The target is an RNA-binding protein from Flavobacteriaceae, or possibly one domain of it.

Target sequence: MPKRHSEHLSLGDALKEFISENKLQKGIDKVDVRTAWTNLMGNGVNNYTTAVDLVNDTLYVSLSSSVLRQELSLGKSKIIAMLNEELGKDLIKKLVLR

The site is a mostly helical stretch near its N-terminus, and the binder is an 86-residue helical minibinder.

Starting sequence: QLLLDLKSKDKKTRHKTILEYFRRLKYKLREYKKLLKESDEEDDEEIDTAEKTIEILTESENSFKKVGPDSDEAIDIFEKFLSHFL

The two are predicted to dock like this:
């Protein structure tokens, strides 16, 4: 059966409709933010990081060291800026250390 | 814009790069599925959506392989779509 000329155009439109930008993009952003945290924070921080979760525009990071949590809390704005620069977009507006 | 400017490259290179973008997007969706499965949240609907999206991306990738590098329409459509997520 010959392939229709416009099949890839129709499939592209179906992909956009099927992939709700808000649903799957949120999942992709969660993956990208975890990668950005790992790349930027180094072994010392990553060894104590137990969870990284982006919910809306708030990044929740769980740390197993209360001393590290206190140290990072002093630089939240800088951490947010570095992560957004690594991501290439302003995904993170608030950082919550748990 | 530091995003890849594929329009400055030849059609064979653009075709190959778009095939790689399909692969990278599927990889990100598989990673998202792993995160959902490890979560205590009830995410069955999102897992199912990610799985269906991976299937559709695979079909689109196979179709794009068959079309080859000479269809400007196919390249433009998939470049726009895939770059949105990468």
């Amino acid at each position: 059966m010959p392939k229709r000329h416009s099949e890839h155009l129709s499939l592209g439109d179906a992909l956009k409709e099927f992939i709700s930008e808000n649903k799957l993009q949120k999942g992709i952003d969660k993956v990208d933010v975890r990668t950005a945290w790992t790349n930027l924070m180094g072994n010392g921080v990553n060894n104590y990081t137990t969870a990284v979760d982006l919910v809306n525009d708030t990044l929740y990071v769980s740390l197993s060291s209360s001393v590290l949590r206190q140290e990072l809390s002093l630089g939240k704005s800088k951490i947010i800026a570095m992560l957004n620069e690594e991501l290439g977009k302003d995904l993170i507006k608030k950082l919550v250390l748990r | 814009q530091l995003l890849l400017d594929l329009k400055s490259k030849d059609k064979k290179t653009r075709h190959k790069t778009i095939l790689e973008y399909f692969r990278r997007l599927k990889y990100k969706l598989r990673e998202y599925k792993k995160l959902l499965k490890e979560s205590d949240e009830e995410d069955d609907e999102e897992i199912d959506t990610a799985e269906k999206t991976i299937e559709i991306l695979t079909e689109s990738e196979n179709s794009f392989k068959k079309v080859g590098p000479d269809s400007d329409e196919a390249i433009d459509i998939f470049e726009k779509f895939l770059s949105h997520f990468l």

The site mixes the target's hydrophobic L9, L11, L15, F18, I19, L24, I28 and V31 with its polar or charged H8, N22, D32 and R34. The binder meets it with helices 2, 3 and 4. Every structure and binding effect described here is computed, not measured. Edits are always made to the binder, on top of the working design, which is the best so far and initially the starting sequence.

What does E31K/Y32F/E45M/I77S do to the starting design?

Prediction: It scores far below the start. The original residues pack against target V31, G27 and L9, and binder E45 forms a salt bridge with target K23. The edited binder cannot be placed reliably, so which contacts survive is unknown.

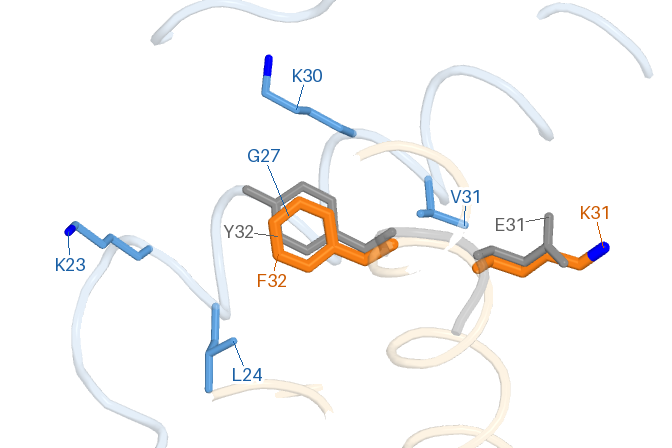
Binder edits Y32F/E31K appear near target G27 and V31, with old side chains gray, new ones orange and target residues blue. Throughout, dashed lines are the polar contacts of just the one model drawn; a bond that most other predictions lack is treated as absent in the text.

How does K52S/A74N fare?

Prediction: The pair is expected to hurt. Binder K52 lies against target F18, and binder A74 against target H8. Serine lacks the long carbon stem that lets lysine cover a ring, a possible cost, but the new complex is too uncertain to confirm this.

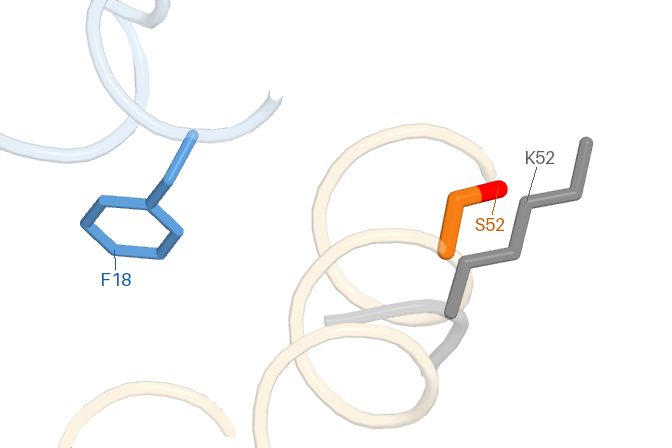
K52S is shown beside target F18.

What about A50Q/V67I, both in helix 3?

Prediction: These edits are predicted to diminish binding greatly. The original residues only graze target L24 and H8. Both replacements are larger and might crowd their surroundings, though no dependable arrangement emerges to show it.

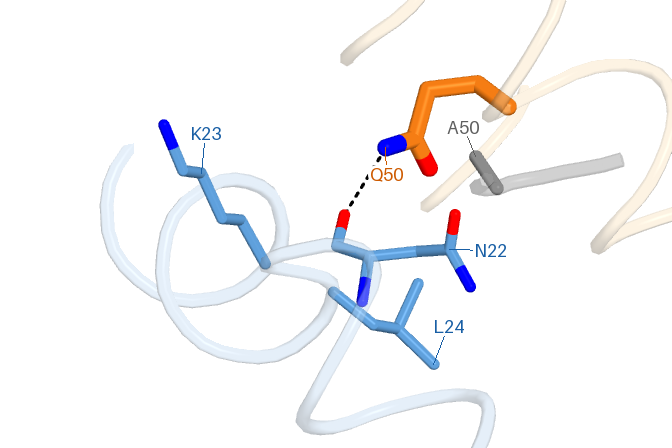
A50Q is shown with target N22, K23 and L24.

What follows from T53A/S63Y/S71N/F85Y?

Prediction: This design scores above the start and becomes the working design. Binder S63 has no stable contact, whereas tyrosine reaches target E7, H8 and L11 and hydrogen-bonds to that histidine. Binder A53 trades target I19 and L24 for F18, binder Y85 keeps target I19 and Q25, and loop position 71 stays peripheral. The new ring at 63 plausibly contributes, but no edit is isolated.

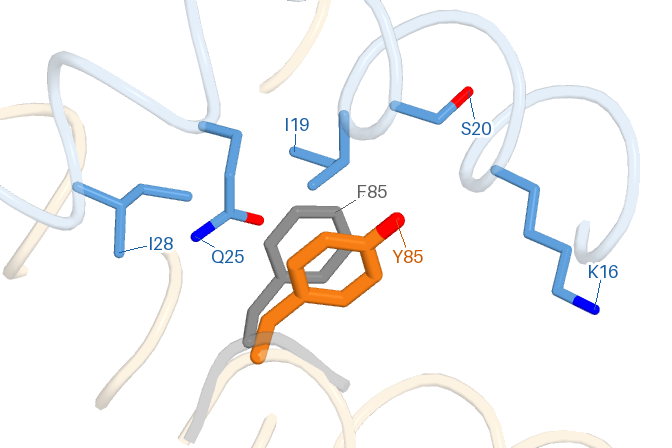
F85Y is shown among target I19, Q25 and I28.

How does the working design respond to L29F/E31H/I56V/Y63V?

Prediction: The set is expected to hurt badly. It alters side chains that rest on target I28, V31, L15, F18 and the H8 region, spanning the site. Without a trustworthy model of the new complex, the damage cannot be apportioned.

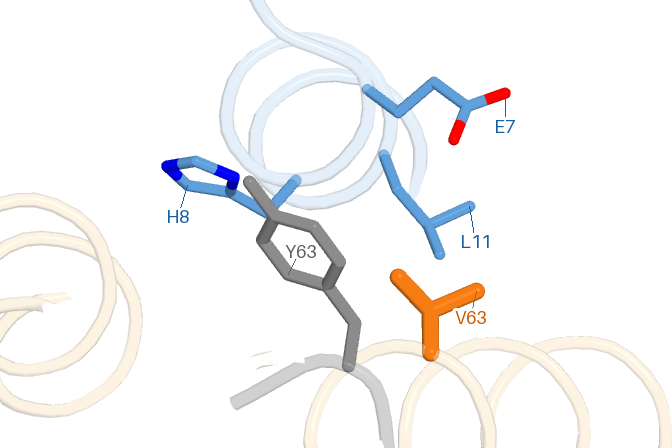
Y63V is shown with target E7, H8 and L11.

Where does F22W/E73Q land?

Prediction: It scores below the working design. Tryptophan in helix 2 turns a glancing touch on target L15 into packing, while position 73 remains marginal. Elsewhere, binder K52, L57 and Y63 lose target F18, L15 and E7 respectively, so the larger ring may gain its contact at others' expense.

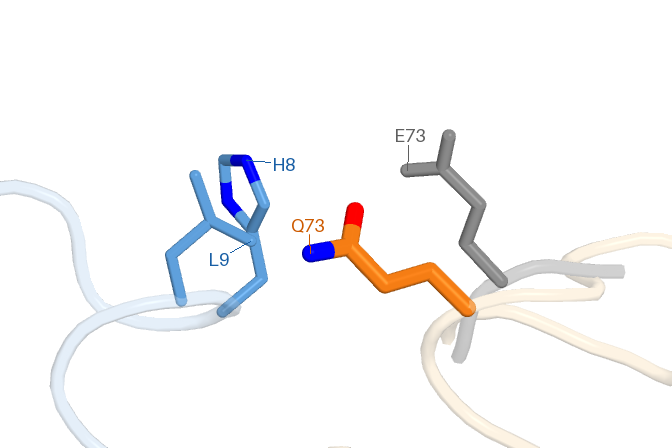
E73Q is shown near target H8 and L9.

What happens with E46Q/T49A in helix 3?

Prediction: The pair is predicted to boost binding and is carried forward. Binder E46 leans on target K23, whereas glutamine hydrogen-bonds to the backbone of target N22. Its amide can donate a hydrogen bond, which charged glutamate cannot. Binder A49 keeps target F18 and L24 and adds N22, suggesting that a small side chain lets the helices sit closer.

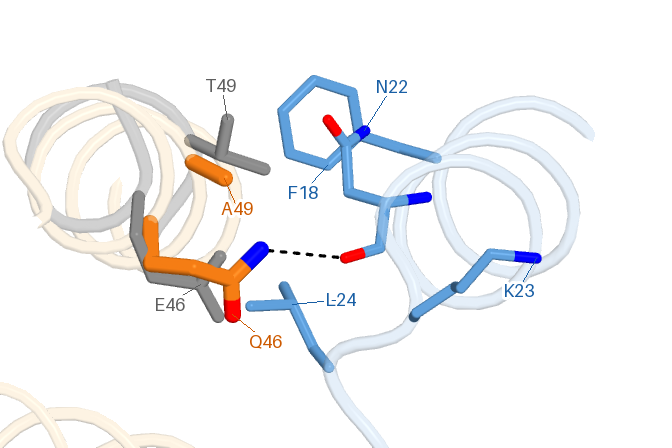
T49A/E46Q is shown with target F18, N22, K23 and L24.

What is the effect of L35F/E73D?

Prediction: The design scores about level, and neither edit is kept. Binder F35 adds target K30 and D53 to the existing contact with target R34, but the shorter binder D73 loses a hydrogen bond to target H8. Gain and loss may cancel.

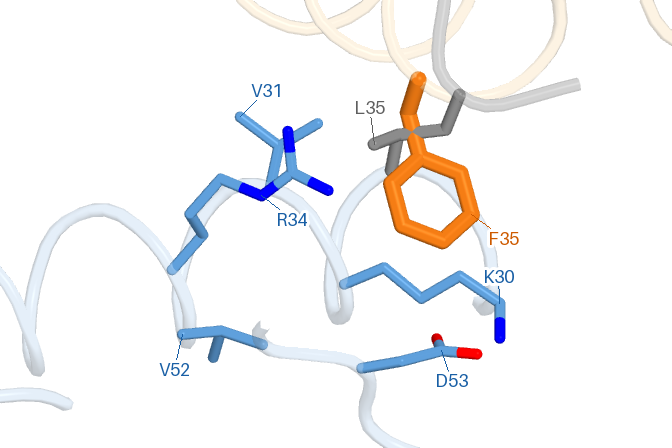
L35F is shown among target K30, R34 and D53.

How does K52I/A74Y compare?

Prediction: It is predicted to diminish binding. Isoleucine still meets target F18, but tyrosine gives up alanine's contact with target H8, and binder I56, Y63 and E73 each lose some packing. Position 74 may have little room for a ring.

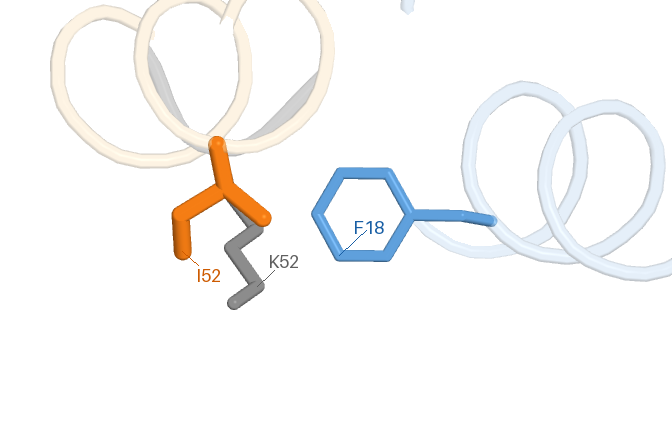
K52I is shown beside target F18.

What comes of I77H/F81I in helix 4?

Prediction: These edits are expected to help, and both join the working design. Binder H77 preserves packing with target H8 and L9 and adds hydrogen bonds to their backbone, which isoleucine's side chain cannot make. Position 81 leaves target L15, K16 and I19 for G12, where the lack of a side chain allows close approach. Either edit could carry the gain.

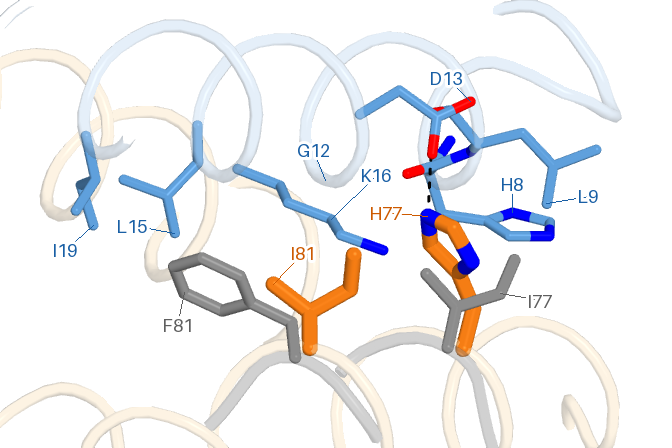
I77H/F81I is shown along target H8, L9, G12, L15, K16 and I19.

What does I56L/N71S bring?

Prediction: Expected binding is essentially unchanged, so the working design stays. Leucine covers target L15 and F18 as isoleucine does, and loop position 71 sheds only a faint touch on target H8.

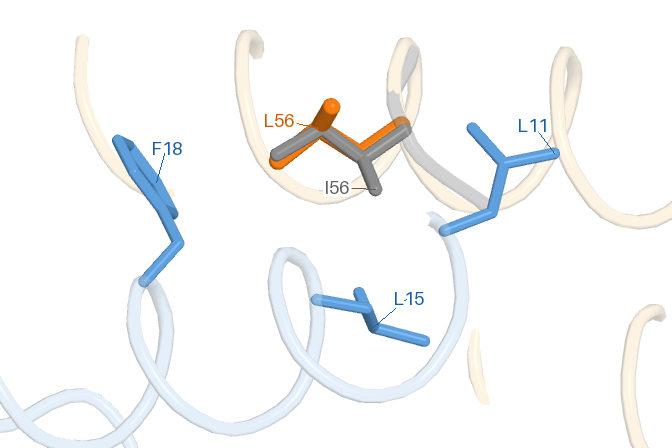
I56L is shown with target L11, L15 and F18.

And I56F/Y63S?

Prediction: It scores about even and is not adopted. Binder F56 retains target L15 and F18. Serine loses nearly all of tyrosine's contacts, and binder H77 lets go of target H8. The contacts do not explain the tie: perhaps phenylalanine compensates, or binder Y63 matters less than it appears to.

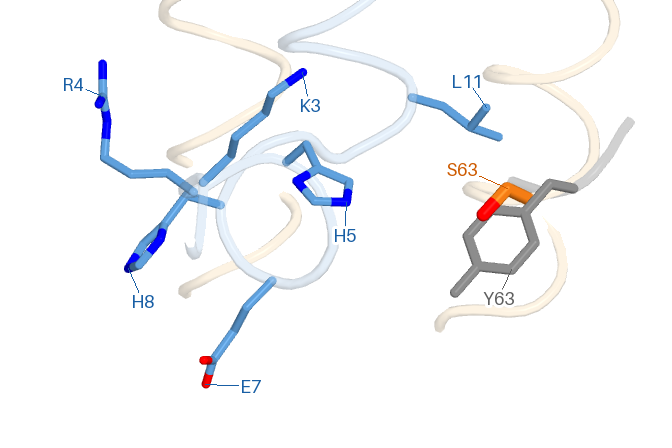
Y63S is shown near target E7, H8 and L11.

How does A49W/K52H turn out?

Prediction: The design scores far below the working design. Binder A49 fits against target F18, N22 and L24, but tryptophan retains only the last. Binder H52 still meets target F18, while binder Y85 loses target I28. Bulk at 49 may wedge the helices apart, although the histidine could share the blame.

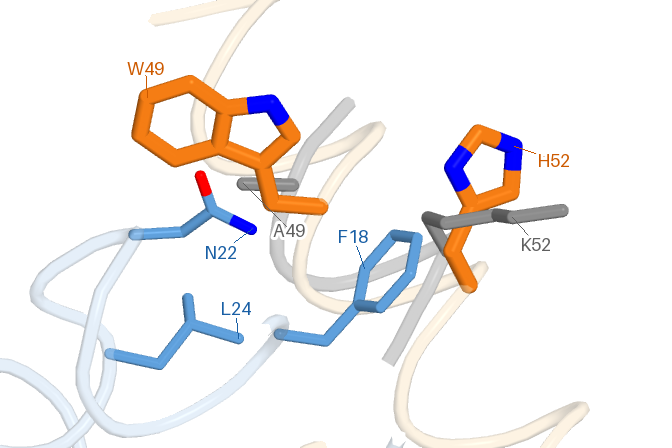
A49W/K52H is shown with target F18, N22 and L24.

What results from N71Y/F78T?

Prediction: The pair is expected to hurt. Binder F78 rests against target H8, whereas the smaller threonine only brushes target L11 and G12, and binder Y71 finds no lasting partner. Binder I56, Y63 and A74 also lose contacts, suggesting that the ring at 78 supports the surrounding interface.

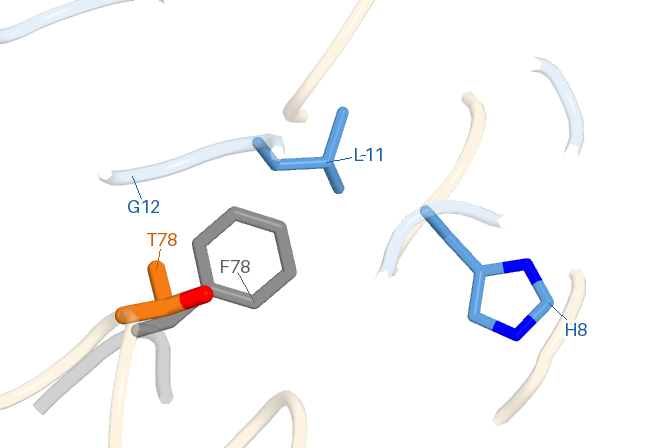
F78T is shown near target H8, L11 and G12.

Where does I56L/S60A stand?

Prediction: It roughly ties with the working design, which is retained. Leucine again covers target L15 and F18, and position 60 skims target L11 with either side chain. Binder H77 loses its hydrogen bond to the backbone of target H8 without an evident net cost.

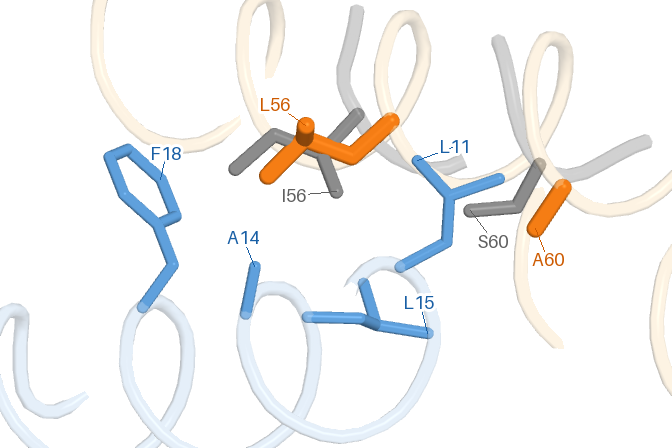
I56L/S60A is shown with target L11, A14, L15 and F18.

What does Y32V/L35W do in helix 2?

Prediction: It is predicted to diminish binding sharply. Position 32 keeps target G27 but exchanges target L24 for I28, while binder W35 adds target V31. Farther off, binder Q46 loses its hydrogen bond to target N22, and binder A53 and Y63 lose packing. Moving bulk along helix 2 may shift the whole binder.

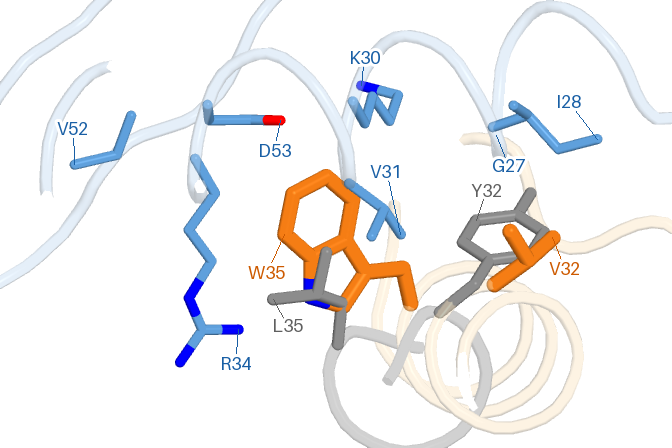
Y32V/L35W is shown among target G27, I28, K30, V31 and R34.

How does S8T/L35I/E38D fare?

Prediction: It scores above the working design and replaces it. Binder I35 keeps target R34 but drops target K30, position 38 loses a faint touch on target R34, and position 8 in helix 1 has no stable target contact before or after. These contacts do not account for the gain.

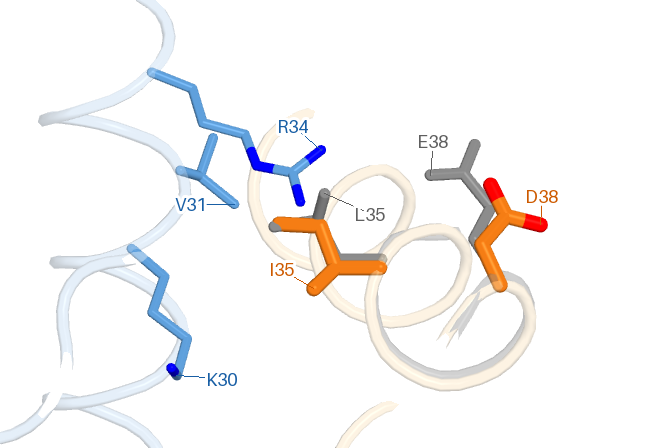
L35I/E38D is shown near target K30, V31 and R34.

That design is the best overall, carrying S8T/L35I/E38D/E46Q/T49A/T53A/S63Y/S71N/I77H/F81I/F85Y. It scores far above the start, and its interface is predicted with confidence.

Final sequence: QLLLDLKTKDKKTRHKTILEYFRRLKYKLREYKKILKDSDEEDDEQIDAAEKAIEILTESENYFKKVGPDNDEAIDHFEKILSHYL

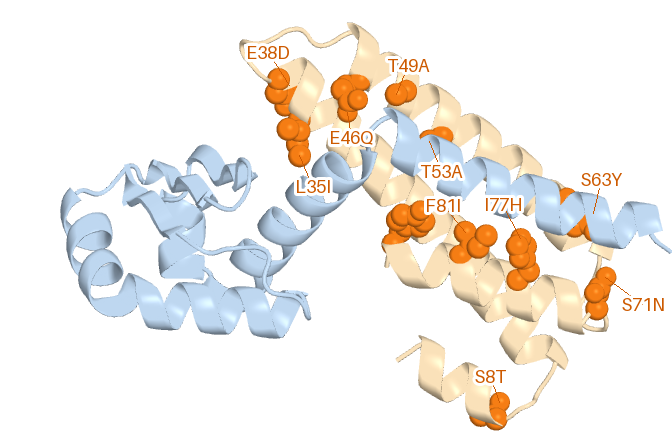
The final complex shows the target in pale blue and the binder in pale orange, with side chains that differ from the start as orange spheres.

The predictions favor a binder that covers the target's hydrophobic stripe and hydrogen-bonds along its edges, though every preference is inferred from grouped edits. In the middle, they favor alanines at binder 49 and 53 against target F18, with glutamine at 46 reaching the backbone of target N22. Binder 56 suits a sizeable hydrophobic residue over target L15 and F18, whether isoleucine, leucine or phenylalanine, with binder K52 and L57 alongside.

Around target H8, the favored binder residues are a hydrogen-bonding H77, a small A74 and an aromatic F78, with binder I81 over target G12. Binder Y63 and E73 also bond to target H8, though each is replaced in a design that ties. Toward the other end, binder Y85 and L29 cover target I28, binder Y32 lies over target L24 and G27, binder K28 pairs with target D32, and binder I35 meets target R34.

The predictions disfavor designs with tryptophan at binder 22, 35 or 49, larger residues at 50 and 67 together or at 74, or replacements for binder E31, Y32, K52 or F78. A bigger side chain can add a local contact while others vanish, so judge each edit across the whole modelled interface.